The target was a peptidase C39 domain-containing protein from Cyanophyceae, possibly a single domain of it: MSFLGQNQAKLSSWQFIEMWVDPTSDLPYVLMLVGDVDGSYKIYDPTEGYKIVYSEQDYEKVKDFLLEDEYVQIGNRYQEDERNPLVA

The starting design was a 71-residue minibinder: SPSRRYSVAAIRSFLERAFGDPRLAARMAREFSRFWDLVQRVLNGEDEEEDDPENARLLRLIRAALARRRR

Predicted structure:
């Protein structure tokens, strides 16, 4: 009765993930900005069990939400094709 | 730092559970850990030159954010 793939269904339709962090706290907050295939953009808090913190259909609005709270993007945007790289 | 290790573990656990992709999880956790090393360098007053352009960008952003807090 267990389907390990079922535990992944919530995020299996994403196109990209970006990692955003708040550098101004001793207890750093990390938020994940996920671009879904349906054209929506969602911010997830990894420590809150996939709770959606903010959602919009305009990437610039989601990005402004993070920038206003002084979050910065670290690393590159992680595309869905990076899960199965051709070169690895 | 216990706080940094907790955040790294949370990121890794999140990505592993959501995607079953340990390579992506490790990659993102490494980027987070590298970021917090940069934050610690600034908080410790380390003023060394940085050759990596992404690290230099992050250091500028970290310094600016922390300077706003001090004012």
């Amino acid at each position: 009765m267990s389907f390990l793939g079922q535990n992944q269904a919530k995020l299996s339709s994403w196109q990209f993930i970006e990692m955003w962090v708040d550098p101004t706290s001793d207890l750093p907050y990390v938020l994940m900005l996920v671009g879904d295939v349906d054209g929506s953009y969602k911010i997830y808090d990894p420590t809150e069990g996939y709770k959606i913190v903010y959602s919009e259909q305009d990437y610039e609005k989601v990005k402004d939400f993070l920038l206003e709270d002084e979050y910065v993007q670290i690393g590159n945007r992680y595309q869905e094709d990076e899960r199965n790289p051709l070169v690895a | 730092s216990p706080s940094r290790r907790y955040s790294v573990a949370a990121i890794r656990s999140f990505l592993e559970r959501a995607f079953g992709d340990p390579r992506l999880a490790a990659r993102m956790a490494r980027e987070f850990s590298r970021f917090w090393d940069l934050v610690q360098r600034v908080l410790n007053g380390e003023d060394e030159e940085e050759d990596d352009p992404e690290n230099a960008r992050l250091l500028r952003l970290i310094r600016a954010a922390l300077a706003r807090r001090r004012r």

The site combined hydrophobic strand residues, including the target's I17, M19 and M32, with loops carrying V21, P23, P28, V72, I74 and Y78. The binder met it with three helices. In each round, a script made substitutions in the best design so far, called the reference, which at first was the starting design. Every structure and outcome here came from a computational prediction, and none from a laboratory measurement.

## Round 1: I11F+R23A

The binder's I11, in helix 1, rested on target V30, and its R23, in helix 2, on target P85. I11F+R23A was predicted to weaken binding. F11 reached target M19 and M32, A23 found no regular partner, and binder F14 and F32 lost target P46 and M19, respectively. The larger ring may have displaced its neighbours, though losing the arginine could also have mattered.

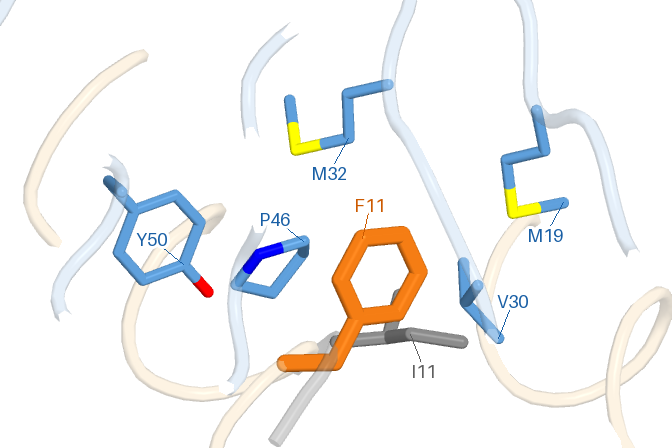
I11F near target M19, V30 and M32, with the old side chain gray, the new one orange and target residues blue. Here and below, any dashes link polar atoms that lie close in one sampled model; some don't hold up in repeat predictions, and the text doesn't count them.

## Round 2: S3F+M28W

Near the binder's N-terminus, S3 grazed target L27, while M28 in helix 2 lay against target I17, M19, M32 and Y78. With S3F+M28W, predicted affinity fell. F3 made no lasting contact, and W28 kept only target M19. A rigid indole may have fitted this patch less well than flexible methionine.

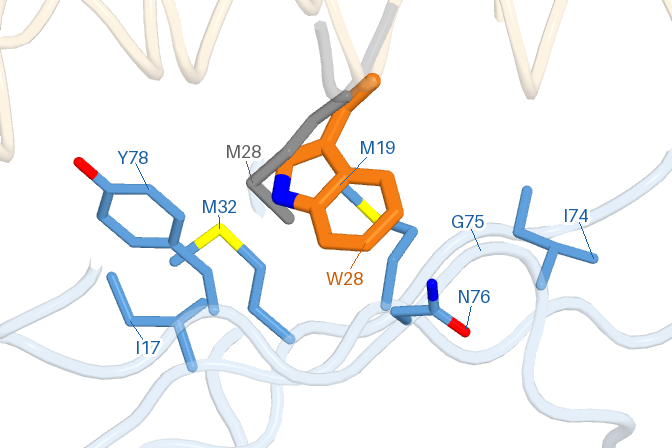
M28W beside target I17, M19, M32 and Y78.

## Round 3: F35K+L61M

F35, in binder helix 2, covered target V21, P23, V72 and I74, and L61 in helix 3 shared V72. F35K+L61M was expected to be a much weaker binder. It could not be placed reliably on the target. Putting a charge against so nonpolar a patch was a plausible cause, although the two substitutions were not separated.

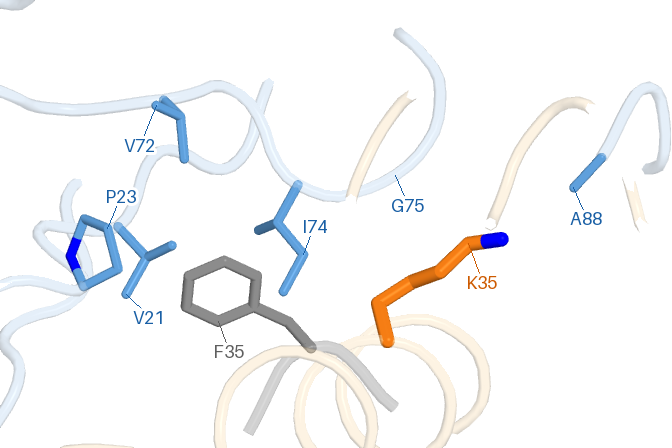
F35K among target V21, P23, V72 and I74.

## Round 4: G20D

The binder's G20 sat in the loop between helices 1 and 2, without a consistent target partner. G20D was predicted to destabilize the complex. The resulting pose was uncertain, so contacts offered no explanation. Glycine adopts backbone angles that other residues find costly, and the turn may have needed that freedom.

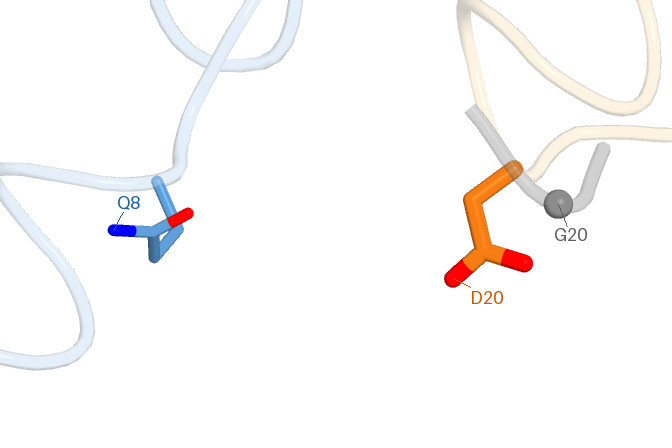
G20D with target Q8.

## Round 5: M28Y

M28Y replaced the binder methionine that spanned target I17, M19, M32 and Y78. The substitution was predicted to be deleterious. No dependable arrangement of the complex emerged, leaving only the inference that a flat, stiff ring followed this surface poorly.

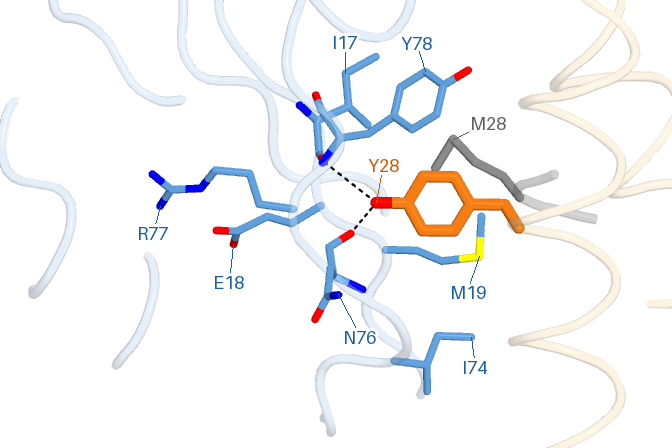
M28Y near target I17, M19 and Y78.

## Round 6: R23Q+F35I

In binder helix 2, R23 touched target P85, and F35 lay across target V21, P23, V72 and I74. Predicted affinity fell sharply with R23Q+F35I, and the binder's placement became uncertain. Isoleucine preserved hydrophobic character, so if position 35 was responsible, size and shape probably counted as well.

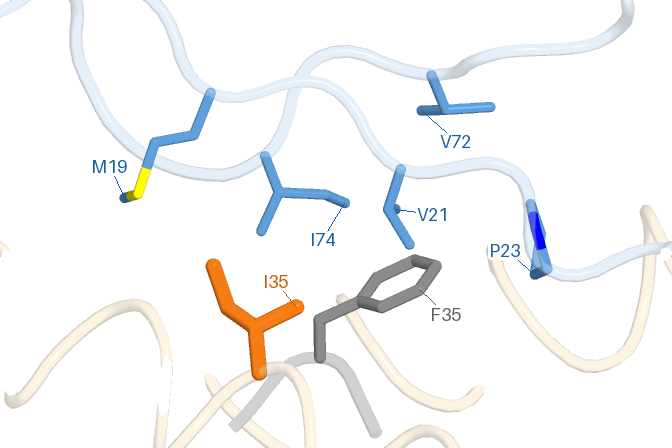
F35I facing target V21, P23, V72 and I74.

## Round 7: L43R+A65R

The binder's L43, in helix 2, had no settled target contact, and A65, in helix 3, only brushed target P23, T24 and E70. L43R+A65R was predicted to strengthen binding, and it became the reference.

R43 hydrogen-bonded to the backbone of target P23, T24 and S25. R65 lay along target P23 and V72 and formed a salt bridge with E70. Arginine's long stem and charged, hydrogen-donating tip seemed well suited to this edge of the site, though neither substitution could be credited alone.

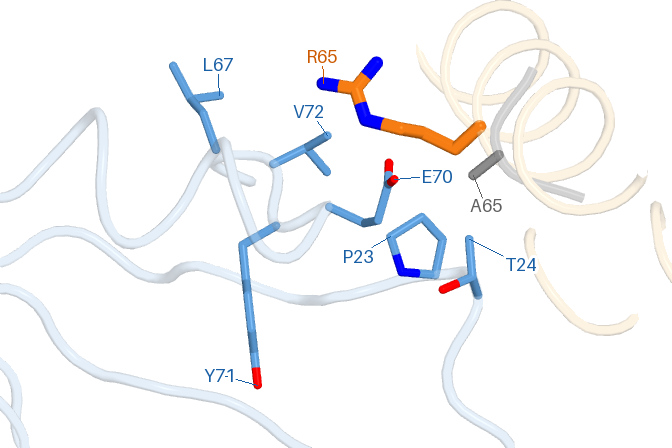
A65R beside target P23, T24, E70 and V72.

## Round 8: A10E+F35Q

In the new reference, A10 of helix 1 touched target P46 and T47, and F35 still covered target V21, P23, V72 and I74. A10E+F35Q was predicted to destabilize the complex severely. E10 held no steady contact, Q35 retained only target I74, and binder R65 lost its salt bridge. Both polar replacements may have given up useful packing.

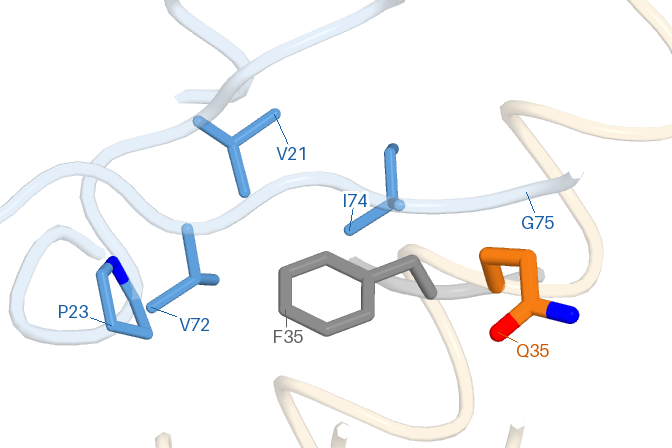
F35Q with target V21, P23, V72 and I74.

## Round 9: M28Y

M28Y was tried again, now with both new arginines present and with binder M28 contacting target M19, M32 and Y78. The variant was expected to be a weaker binder. Y28 kept those partners and added packing and a backbone hydrogen bond at target I17, but binder S3 and A10 lost target P28 and T47, respectively. Accommodating the ring may have cost more elsewhere than it gained locally.

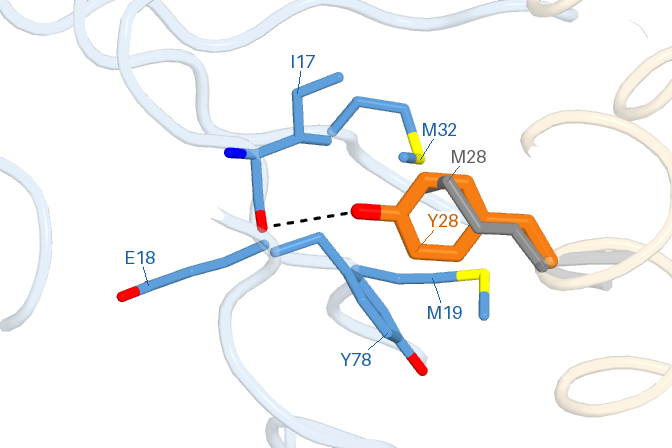
M28Y among target I17, M19, M32 and Y78.

## Round 10: F35L

F35L changed only the binder ring that sat on target V21, P23, V72 and I74. It was predicted to weaken binding greatly. L35 reached target V21 and I74 but no longer P23 or V72, and binder W36 lost target V21. With position 35 isolated, the result suggested that hydrophobicity was not enough, and that the patch called for the breadth of phenylalanine.

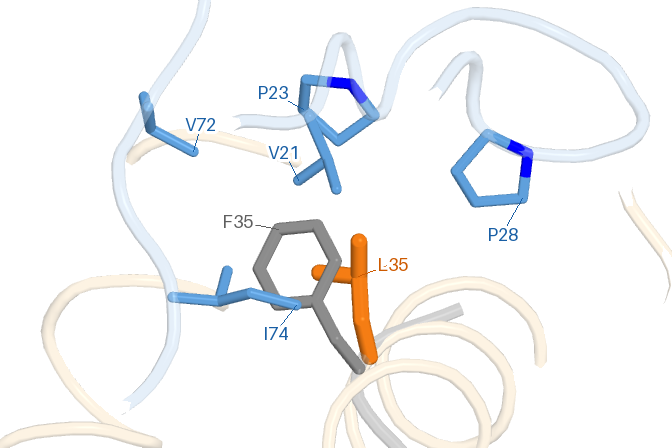
F35L near target V21, P23, V72 and I74.

## Round 11: V39Y

V39, in binder helix 2, leaned on target P23. With V39Y, predicted affinity fell. The tyrosine kept that contact, reached target P28 and hydrogen-bonded to the backbone of target S25. Other helix 2 residues gained contacts too, but binder S3, A10 and A18 lost some, so the extra bulk may have eased the N-terminal part away.

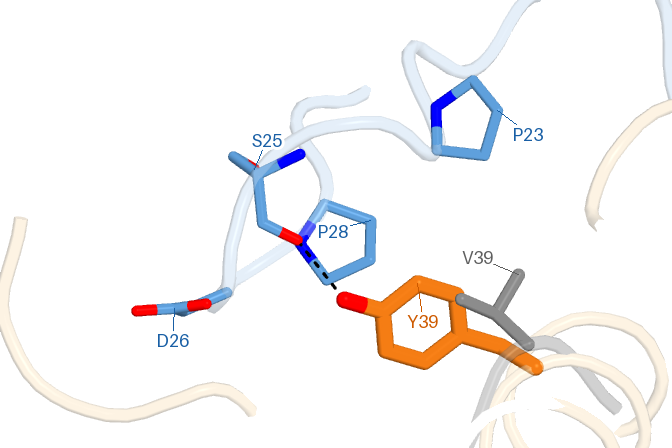
V39Y beside target P23, S25 and P28.

## Round 12: R17N

The binder's R17, at the end of helix 1, lay against target Y50. R17N was predicted to be neutral, and the reference kept its arginine. N17 instead made a backbone-to-backbone hydrogen bond with target K10. One modest interaction may have replaced another, or this side chain may have contributed little.

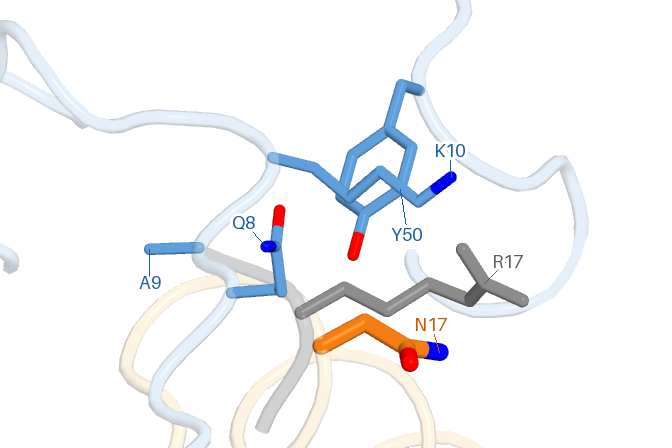
R17N with target K10 and Y50.

## Round 13: D21S+E31A

Binder loop residue D21 had no regular partner in the reference, whereas E31 in helix 2 hydrogen-bonded to target Y78. D21S+E31A was predicted to be deleterious. S21 only skimmed target E82, and A31 made glancing contact with target M19, I74, G75 and Y78. The lost hydrogen bond was a likely cost, although the loop substitution could have contributed.

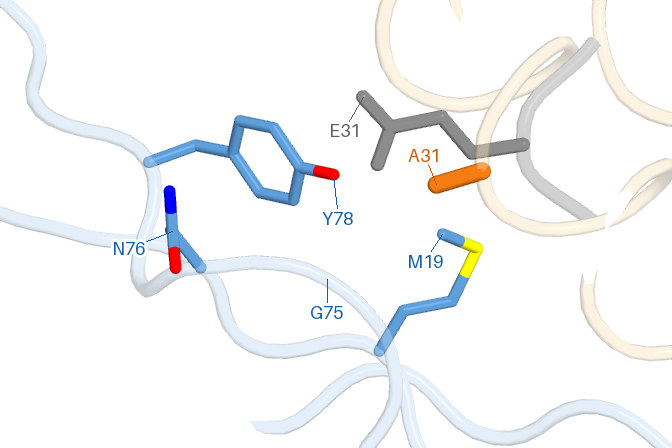
E31A near target M19, G75 and Y78.

## Round 14: I62R+L66H

On binder helix 3, I62 rested against target P23 and L66 against target T24. I62R+L66H was expected to be a far weaker binder. No trustworthy pose was obtained. Nonpolar side chains probably helped seat this helix on the target loop, and an arginine so near binder R65 may also have added repulsion.

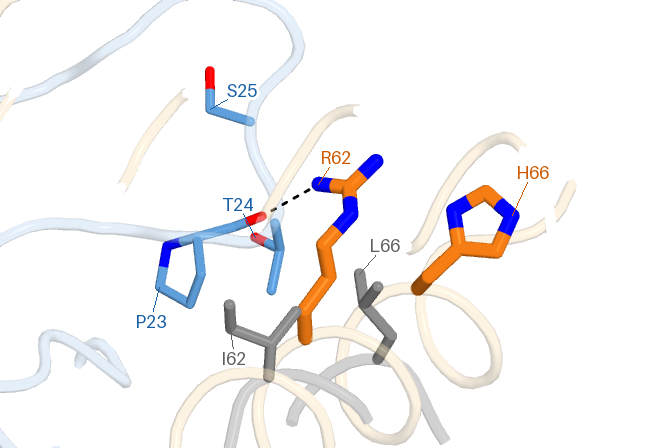
I62R+L66H alongside target P23, T24 and S25.

## Round 15: F19P

F19, in the binder loop after helix 1, contacted target W14 and I17. Predicted affinity rose with F19P, and the proline joined R43 and R65 in the reference.

P19 touched target L11. Farther away, binder P2 gained target Y29, and binder V8 and I11 gained target P28, while S3, A10 and F14 gave up contacts. Proline restricts the backbone, so it may have set the turn in a shape that seated helix 1 better. Its own contact did not readily explain the gain.

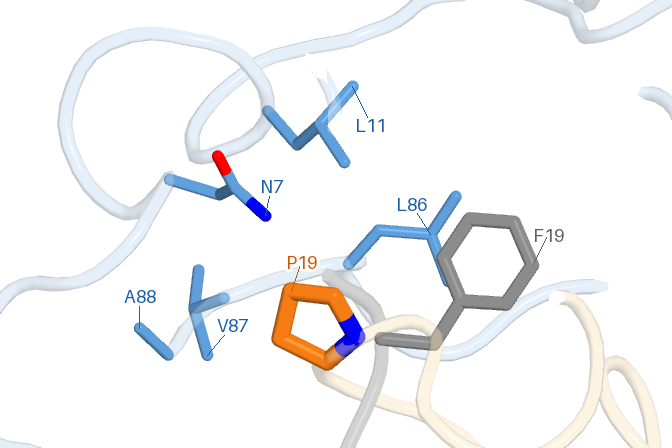
F19P near target N7 and L11, with the old binder laid onto the new pose.

## Round 16: M28Y+F32Y

In binder helix 2, M28 met target M19, M32 and Y78, while F32 nestled among target V21, P28, Y29, V30 and I74. M28Y+F32Y was predicted to be strongly deleterious. Y28 and Y32 hydrogen-bonded to the backbone of target I17 and P28, respectively, but Y32 lacked the contacts with target Y29 and I74. The binder also shifted, and its P2, R5 and V8 lost contacts. The new hydrogen bonds apparently did not repay the disturbed packing.

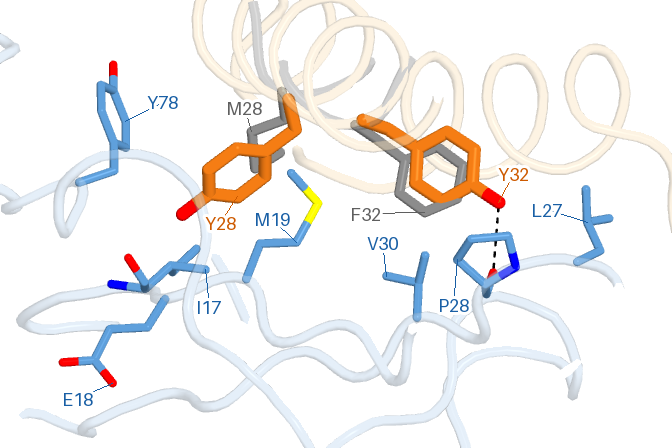
M28Y+F32Y with target I17, M19, P28 and V30.

## Round 17: M28V+E31D

M28V+E31D shortened two binder side chains: M28, which lay on target M19, M32 and Y78, and E31, which hydrogen-bonded to that same tyrosine. Predicted affinity fell steeply. V28 no longer reached target M32, although D31 kept the hydrogen bond. The pose moved, with binder S3 and S7 gaining contacts as P2, R5 and V8 lost them. Shorter side chains may have forced helix 2 to sit differently.

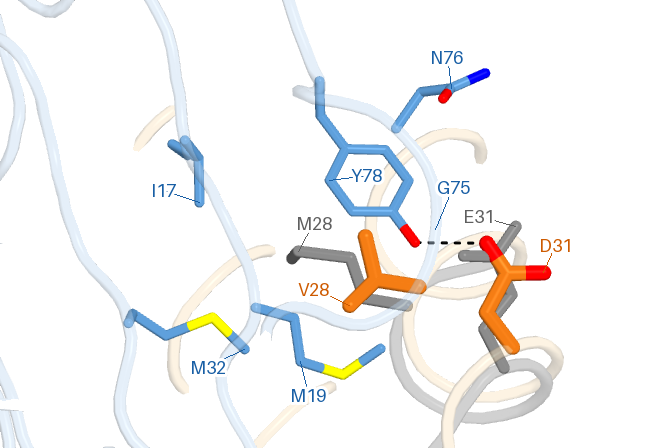
M28V+E31D near target M19, M32 and Y78.

## Round 18: D21A

In the proline-containing reference, binder loop residue D21 hydrogen-bonded to the backbone of target N84. D21A was predicted to weaken binding. Alanine, unable to make that bond, settled against target W14, and the binder shifted, again losing contacts at P2, R5 and V8. The aspartate may have tethered the loop and helped orient the whole binder.

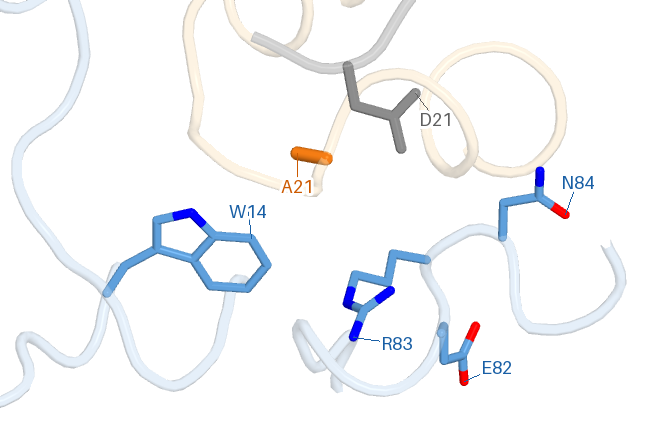
D21A beside target W14 and N84.

## The final design and what the target favored

The best design was the reference from round 15, carrying F19P+L43R+A65R: SPSRRYSVAAIRSFLERAPGDPRLAARMAREFSRFWDLVQRVRNGEDEEEDDPENARLLRLIRARLARRRR

It was expected to be a much stronger binder than the starting design, and its interface was modelled with confidence.

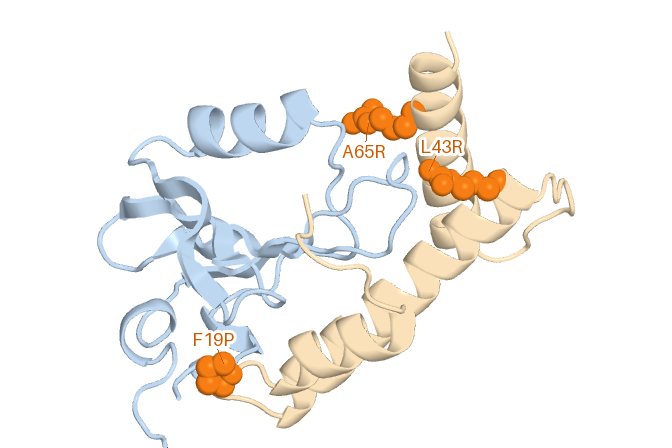
The final complex, with the target pale blue, the binder pale orange and the side chains changed by F19P+L43R+A65R as orange spheres.

The predictions favored a closely fitted hydrophobic centre on binder helix 2. Position 35 called for phenylalanine across target V21, P23, V72 and I74, since every variant replacing it fared far worse, even leucine alone. Flexible methionine at 28 suited target M19, M32 and Y78, and compact valine at 39 suited target P23. Binder F32 and W36, with I11, L61, I62 and L66 on the other helices, completed the nonpolar face, though none was tested alone.

Around that centre, the predictions favored polar side chains with partners in reach. These were the paired arginines at binder 43 and 65, for the target's P23 to S25 backbone and E70, aspartate at 21 for the target's N84 backbone, and probably glutamate at 31 for target Y78. In the binder's turn, they preferred proline at 19 and glycine at 20. They disfavored polar or smaller residues on the hydrophobic face, and bulky rings at binder 28 or 39, even when those rings added hydrogen bonds.